# Side-chain changes in a minibinder against a pentapeptide repeat protein

The target was a pentapeptide repeat-containing protein from Bacillota.

Target sequence: MKRGNTMEKKMFFGREVIEGKTFNALPEMGDKKYYVECKFKGVQAERADMSHTEFNRCEFEGCNFKNAKMQEAVFSNSYFSDCELRSADLTLAKLDHGRIDGCRIDDMRLAGASFESMYMTRNKGKALDVDSVRFGLGGATQTEYERHTAKLRQELSGEKQVKRVIGRHTGGRESERGR

Starting binder sequence: MSEEEKRKEIEKILREIKPLREELAKRKGKKEVTLSQLVRRYGDSNPALKKLKRMAEEDPLANEIAMEVNKEIQKE

Folding the sequences together gives this model.
Amino acid sequence: MKRGNTMEKKMFFGREVIEGKTFNALPEMGDKKYYVECKFKGVQAERADMSHTEFNRCEFEGCNFKNAKMQEAVFSNSYFSDCELRSADLTLAKLDHGRIDGCRIDDMRLAGASFESMYMTRNKGKALDVDSVRFGLGGATQTEYERHTAKLRQELSGEKQVKRVIGRHTGGRESERGR
Amino acid sequence: MSEEEKRKEIEKILREIKPLREELAKRKGKKEVTLSQLVRRYGDSNPALKKLKRMAEEDPLANEIAMEVNKEIQKE
Repeated sequence: MKRGNTMEKKMFFGREVIEGKTFNALPEMGDKKYYVECKFKGVQAERADMSHTEFNRCEFEGCNFKNAKMQEAVFSNSYFSDCELRSADLTLAKLDHGRIDGCRIDDMRLAGASFESMYMTRNKGKALDVDSVRFGLGGATQTEYERHTAKLRQELSGEKQVKRVIGRHTGGRESERGR
Repeated sequence: MSEEEKRKEIEKILREIKPLREELAKRKGKKEVTLSQLVRRYGDSNPALKKLKRMAEEDPLANEIAMEVNKEIQKE
């Protein structure tokens, strides 16, 4: 409860709750923080230690997380858009019900990471340790699960299925512009 | 729900998750793990912890009770 002239920090299982804020510089991270409904826009966080931090319903837009330490961080209902994630370390991280779109993911470490109901599009690069990732899609049929998982592995591996193109002299293939 | 009813339900949850707590501790190579670590790891998947997390989100008193009861159980 509030007392006197000082507002008490909102706590959640021993973590300080930071709710509904927008950041353009990285705030304090760590196992004592719980970020809820926060937006991180254009944050420069190269090599930042974000390990053991929990985020829920957060947005990360245009952020630089190159070489960031994100071991055992939890990203629930959260969205990465147009971020730099090269060499970010997501060892044992949990990501659920969220998206990673338009990011650079070369050498992103995923050893033992968990992806539950995650979606990814338009990312570039090849992540590491993808075979160790646990993928889930709650409520899915086996067929839906297999399709979902295959798509995520494809996105994380940097490999796209090459559709056979059997055509005559179709010069100027559209793929040259899409590269 | 009265404070006493919340306390009983929370105690039931915290005792029910003992095997999960032990499993996570073993995985991390530790003797014990904190309630915070359990909620972070399993609060969106384990039914009992999911309920506890929801109770604490809806009522700050439930969060305080959970931390209190957890300390009491850990002293056993």

All structures and effects reported here were predicted by computer and assessed at the binding interface, rather than measured.

1. The starting binder served as the first template, and the first mutant combined S45W and N63V. Binder S45, in a loop, only grazed target K94, while N63 in helix 4 hydrogen-bonded to the backbone of target M11 and F13 and packed against F12. The mutant underperformed severely in silico, with no reliable placement on the target. Valine has no side-chain hydrogen bonds to offer the target backbone, a plausible cause, although the bulky tryptophan may also have contributed.

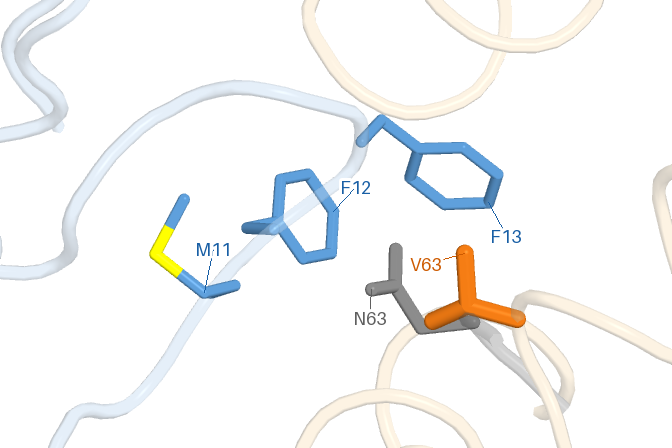
N63V beside target M11, F12 and F13, with the old side chain in gray, the new one in orange and target residues in blue. Here and below, any dashes link polar atoms that lie close in one sampled model; the text follows the consensus of the predictions, so the two can differ.

2. The next changes were D44F and K53E. Binder loop residue D44 lay near the like-charged target D96, and K53 in helix 3 rested on target F12 and formed a salt bridge with E54. This mutant ranked far lower, and its binding mode was unresolved. The charge reversal would have set a carboxylate against target E54, suggesting repulsion, but the pair did not separate the two effects.

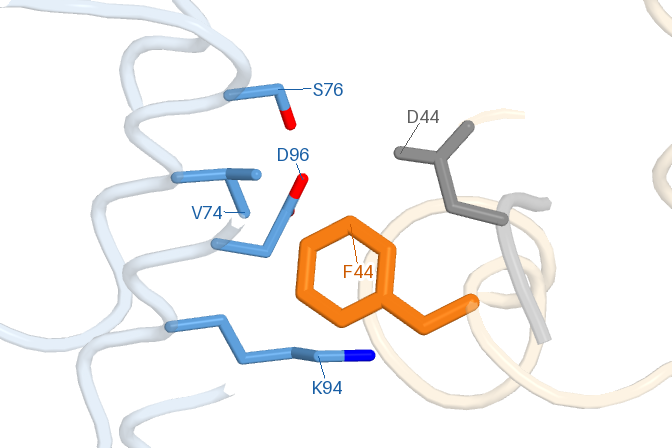
D44F overlaid on the template's pose, with target V74, S76, K94 and D96.

3. L52E and A56E both fell in binder helix 3, where L52 contacted target F13 and A56 contacted F12 and F13. Predicted affinity fell sharply, and no dependable complex emerged. Burying carboxylates against phenylalanine rings would strip them of water without supplying a polar partner, which probably accounted for the loss.

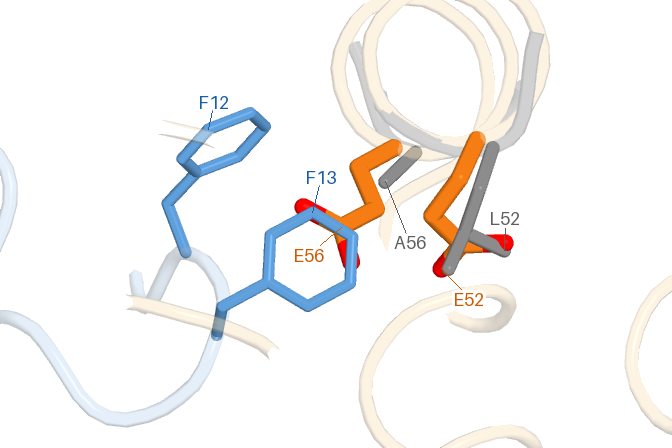
L52E and A56E overlaid on the template's pose, with target F12 and F13.

4. Y42P was paired with E57D. Binder Y42 in helix 2 made only marginal contact with target K94, and E57 in helix 3 leaned on target F12. The pair was predicted to weaken binding greatly and left the binder's position uncertain. Proline may have distorted helix 2, and the shorter aspartate may have covered F12 less well.

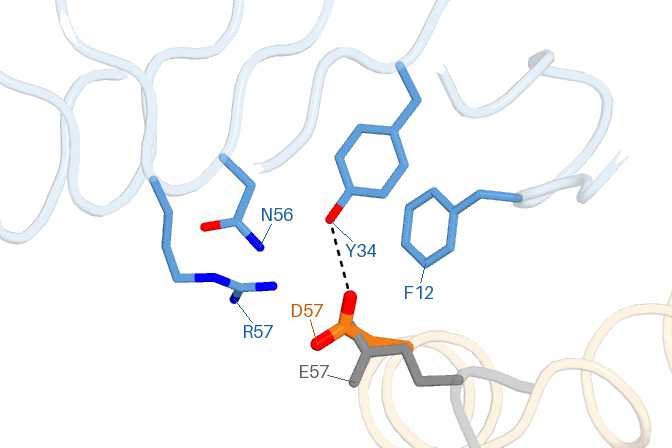
E57D with target F12, Y34, N56 and R57.

5. Two changes, N63D and E64K, were made in helix 4. Binder N63 contacted target F12 and the backbone of M11 and F13, whereas E64 had no persistent target contact. The mutant outperformed the template in silico and replaced it, so both changes were carried forward. D63 kept the F12 packing and the hydrogen bond to the F13 backbone but lost the bond to M11, and K64 remained clear of the target. These contacts did not explain the gain. Aspartate may accept a backbone hydrogen bond more strongly, or lysine may stabilize the helix, but neither was tested alone.

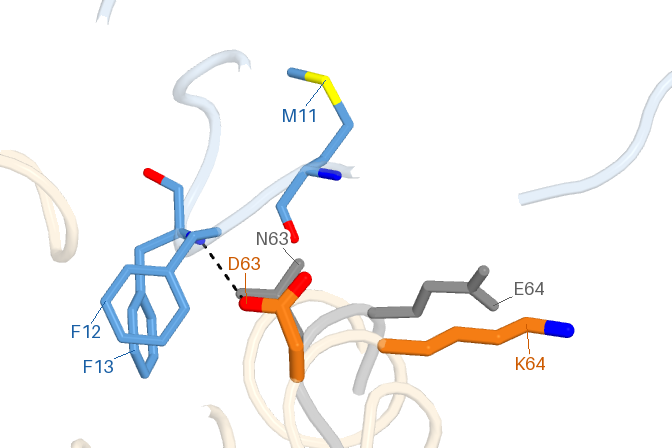
N63D and E64K with target M11, F12 and F13.

6. R40H was tested singly. In the template, binder R40 in helix 2 lay against target H52 and V74. The ranking was essentially unchanged, and the template was kept. Histidine preserved those contacts, packed against target R15, and hydrogen-bonded to R15, E54 and the E72 backbone. The new bonds may only have repaid the cost of removing water from these polar groups.

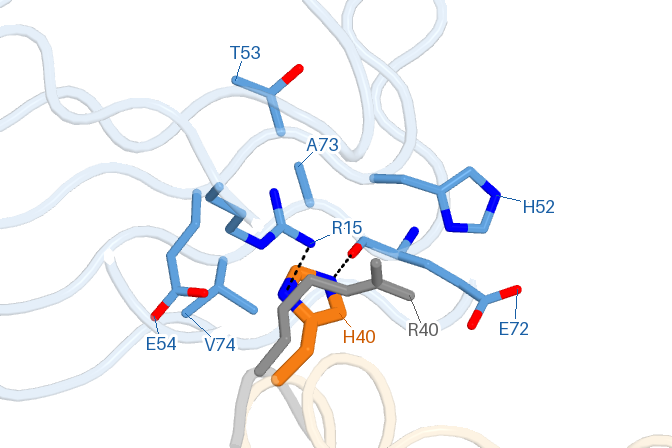
R40H with target R15, H52, T53, E54, E72, A73 and V74.

7. A56W was combined with D63L. Binder A56 sat against target F12 and F13, and D63 touched F12 while bonding to the F13 backbone. The mutant ranked far below the template and could not be docked with any certainty. Tryptophan was probably too large for the space occupied by alanine, and leucine removed the polar group facing the target backbone. Either could have been sufficient.

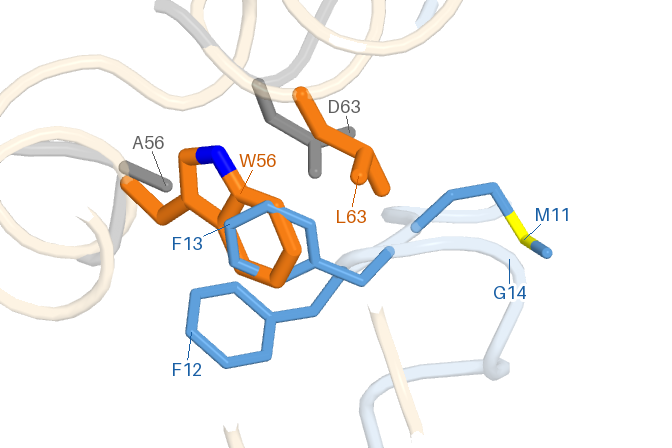
A56W and D63L overlaid on the template's pose, with target M11, F12, F13 and G14.

8. The changes L35F and K53Q involved binder L35, which contacted target F13 from helix 2, and K53, which contacted target F12 and E54. A large fall in predicted affinity followed, with no well-defined bound arrangement. The rigid ring at position 35 may have crowded F13. Glutamine also gave up the salt bridge, although the importance of that loss was not established.

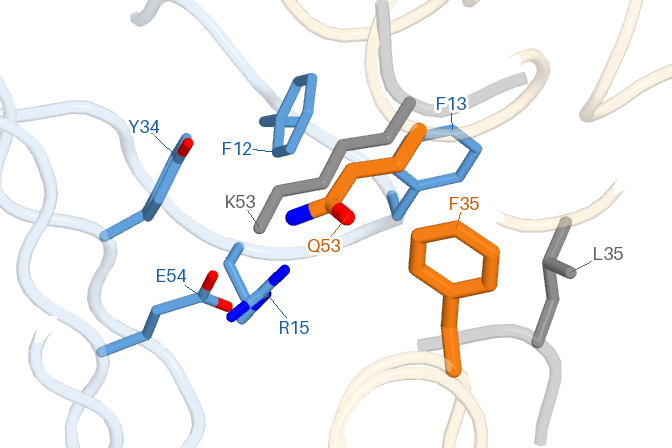
L35F and K53Q overlaid on the template's pose, with target F12, F13, R15, Y34 and E54.

9. R40L and E57W were introduced together. Binder R40 had packed against target H52 and V74, and E57 against target F12. Predicted affinity rose, and this mutant became the template. L40 contacted target F12, R15, Y34 and E54. W57 spread across target K10, F12, V17, Y34 and V36 and made a backbone hydrogen bond with K10. Elsewhere, binder K30 gained a salt bridge with target E72, binder S36 packed against target F13, and binder R27 approached the like-charged target R134. Broader nonpolar burial around F12 and Y34 was the likely benefit, though it could not be assigned to one change. The gain came despite loss of the salt bridge between binder K53 and target E54, suggesting that this bridge was dispensable.

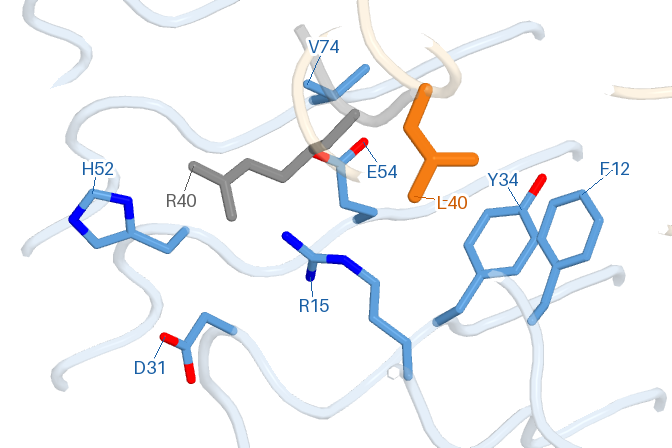
R40L with target F12, R15, D31, Y34, H52, E54 and V74.

10. L35R and A56V altered two binder residues that contacted target F13, with A56 also touching F12. The mutant underperformed by a wide margin in silico, and no credible binding geometry was found. Arginine brought charge to a nonpolar contact, and branched valine may have been too wide for position 56. Every larger residue tried at 56 had accompanied a steep drop, consistent with a tight fit, though always alongside another change.

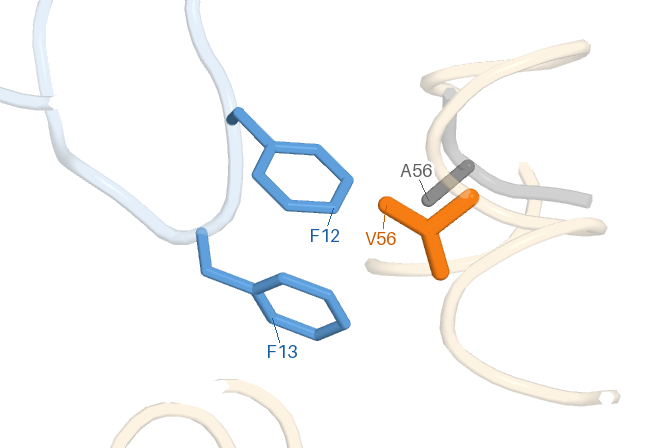
A56V with target F12 and F13.

11. L52F and K53Y placed aromatic rings in helix 3, where binder L52 touched target F13 and K53 touched target F12. The mutant ranked about level with the template and was not adopted. Both contacts persisted, and Y53 added a hydrogen bond to target Y34. Binder S36 exchanged its bond to the target F13 backbone for one to E54, while binder L40 lost contact with target R15 and binder R41 lost its bond to the target E72 backbone. Gains and losses may have cancelled, and these two positions appeared to have room for rings.

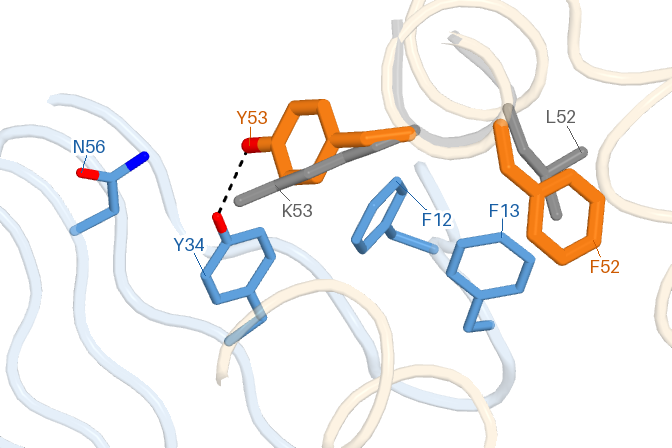
L52F and K53Y with target F12, F13, Y34 and N56.

12. K28G was paired with R41Q. Binder K28 in helix 1 formed a salt bridge with target E72. Binder R41 in helix 2 hydrogen-bonded to the backbone of target E72 and L92, packed against V74 and K94, and made a backbone hydrogen bond with K94. These changes were predicted to weaken binding substantially. G28 had no lasting target contact, and Q41 retained only the K94 packing. The salt bridge from binder K30 to target E72 and the packing of binder S36 on target F13 also disappeared. Glutamine probably lacked the reach to replace the arginine's network, while glycine removed a contacting side chain and may have loosened helix 1.

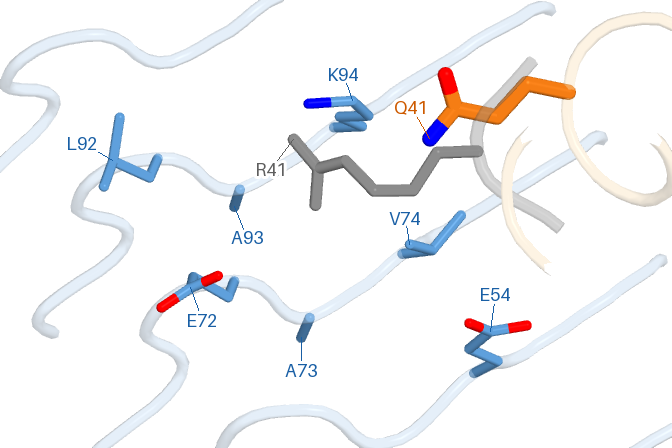
R41Q with target E54, E72, A73, V74, L92, A93 and K94.

13. W57Q and D63Y replaced the binder tryptophan covering target K10, F12, V17, Y34 and V36 and the aspartate beside target F12 and F13. The mutant ranked much lower. Q57 touched only F12, while Y63 packed against F12 and F13 and kept a hydrogen bond to the F13 backbone. The binder shifted, restoring its K53 salt bridge to target E54 but losing the K30 bridge to target E72 and the S36 bond to target R15. Reduced nonpolar coverage and added bulk at position 63 were both plausible causes.

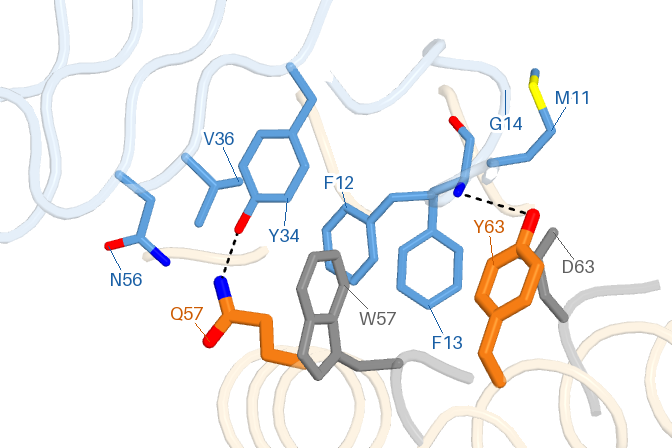
W57Q and D63Y with target M11, F12, F13, G14, Y34, V36 and N56.

14. D63Y was then made alone, again replacing the aspartate that touched target F12 and bonded to the F13 backbone. Predicted affinity dropped steeply. Y63 contacted both phenylalanines and retained a backbone bond, but binder K30, S36 and L52 lost their interactions with target E72, R15 and F13, respectively. The ring probably disturbed the seating of the neighboring helices. Because this change sufficed for a large loss, the preceding mutant did not establish the cost of W57Q.

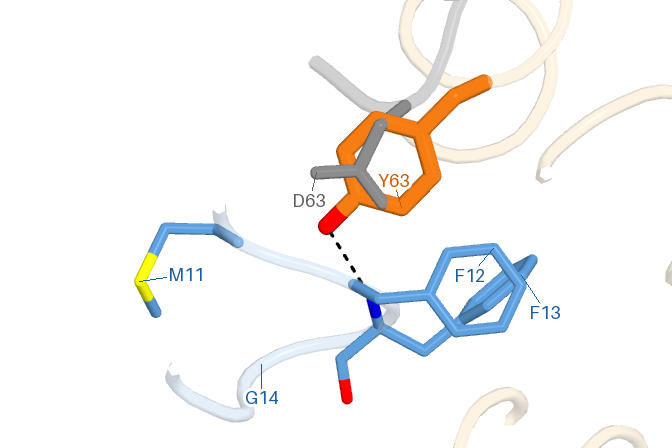
D63Y with target M11, F12, F13 and G14.

15. K28L replaced the helix 1 lysine that formed a salt bridge with target E72. The change was predicted to strengthen binding and was carried into a new template. L28 packed against target L92, binder Q37 gained a hydrogen bond to target E72, and binder R27 packed against target R134. Binder S36 lost its bond to the target F13 backbone, and L40 lost contact with target R15. A leucine pair was probably worth more than the salt bridge, particularly as binder K30 and Q37 still engaged E72. Glycine at this position had offered no such packing.

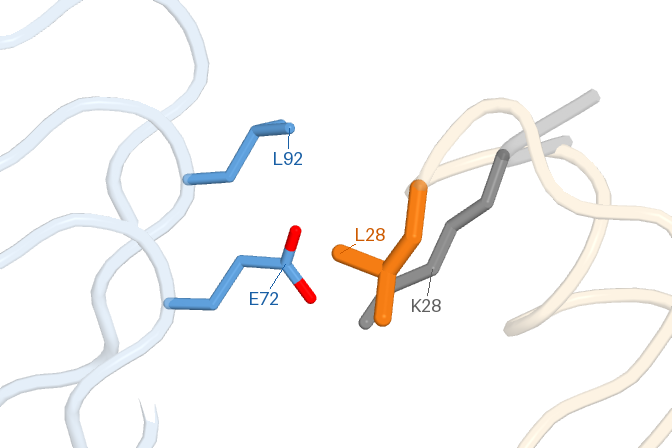
K28L with target E72 and L92.

16. D44F was tested on its own, replacing the binder aspartate near target D96. Predicted affinity showed no appreciable change, and the template was retained. F44 packed against target S76. Relieving the like-charge pairing apparently mattered little, and a small polar serine offered the ring little nonpolar surface. This pointed to K53E as the likelier cause of the loss in mutant 2, although the templates differed.

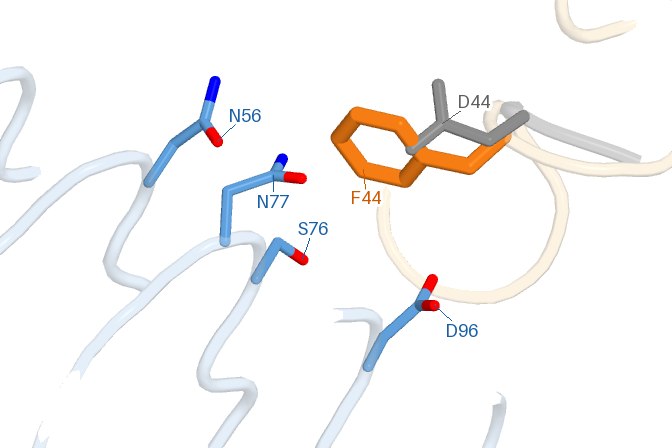
D44F with target N56, S76, N77 and D96.

The best design overall was mutant 15, which carried K28L, R40L, E57W, N63D and E64K. It ranked far higher than the starting binder, and its interface was predicted with confidence.

Final binder sequence: MSEEEKRKEIEKILREIKPLREELAKRLGKKEVTLSQLVLRYGDSNPALKKLKRMAWEDPLADKIAMEVNKEIQKE

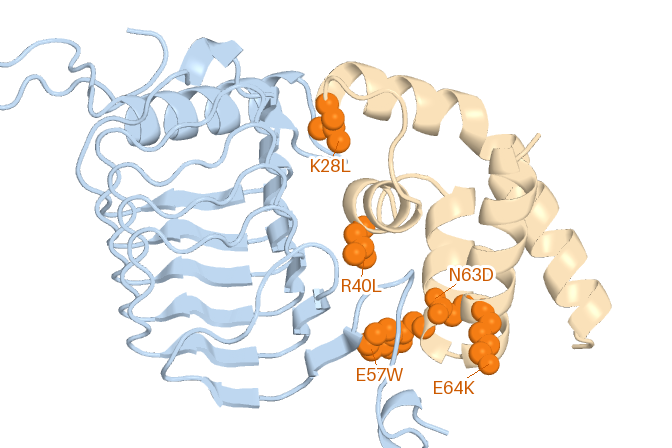
The final complex, with the target in pale blue, the binder in pale orange and side chains that differ from the start as orange spheres.

Overall, the predictions favored close nonpolar packing around target F12 and F13, supplied by binder L35, V39, L52, A56 and M67 and the aliphatic part of K53. They favored extending this cover toward target Y34, V17 and V36 with leucine at binder position 40 and tryptophan at 57, tested as a pair. Position 63 suited a small polar residue able to bond to the target F13 backbone, and binder S36 supplied a hydrogen bond to target R15. On the other side of the interface, the best-ranked arrangement had leucine at 28 against target L92, arginine at 41 reaching the backbone of target E72 and L92, and binder K30 and Q37 engaging the E72 side chain.

The predictions most directly disfavored tyrosine at binder position 63. Paired changes also argued against valine or leucine there, charge at 35, 52 or 56, bulk at 35 or 56, glutamate at 53, proline in helix 2, and shortening R41. Extra hydrogen bonds or relief of a like-charge pairing did not by themselves raise predicted affinity.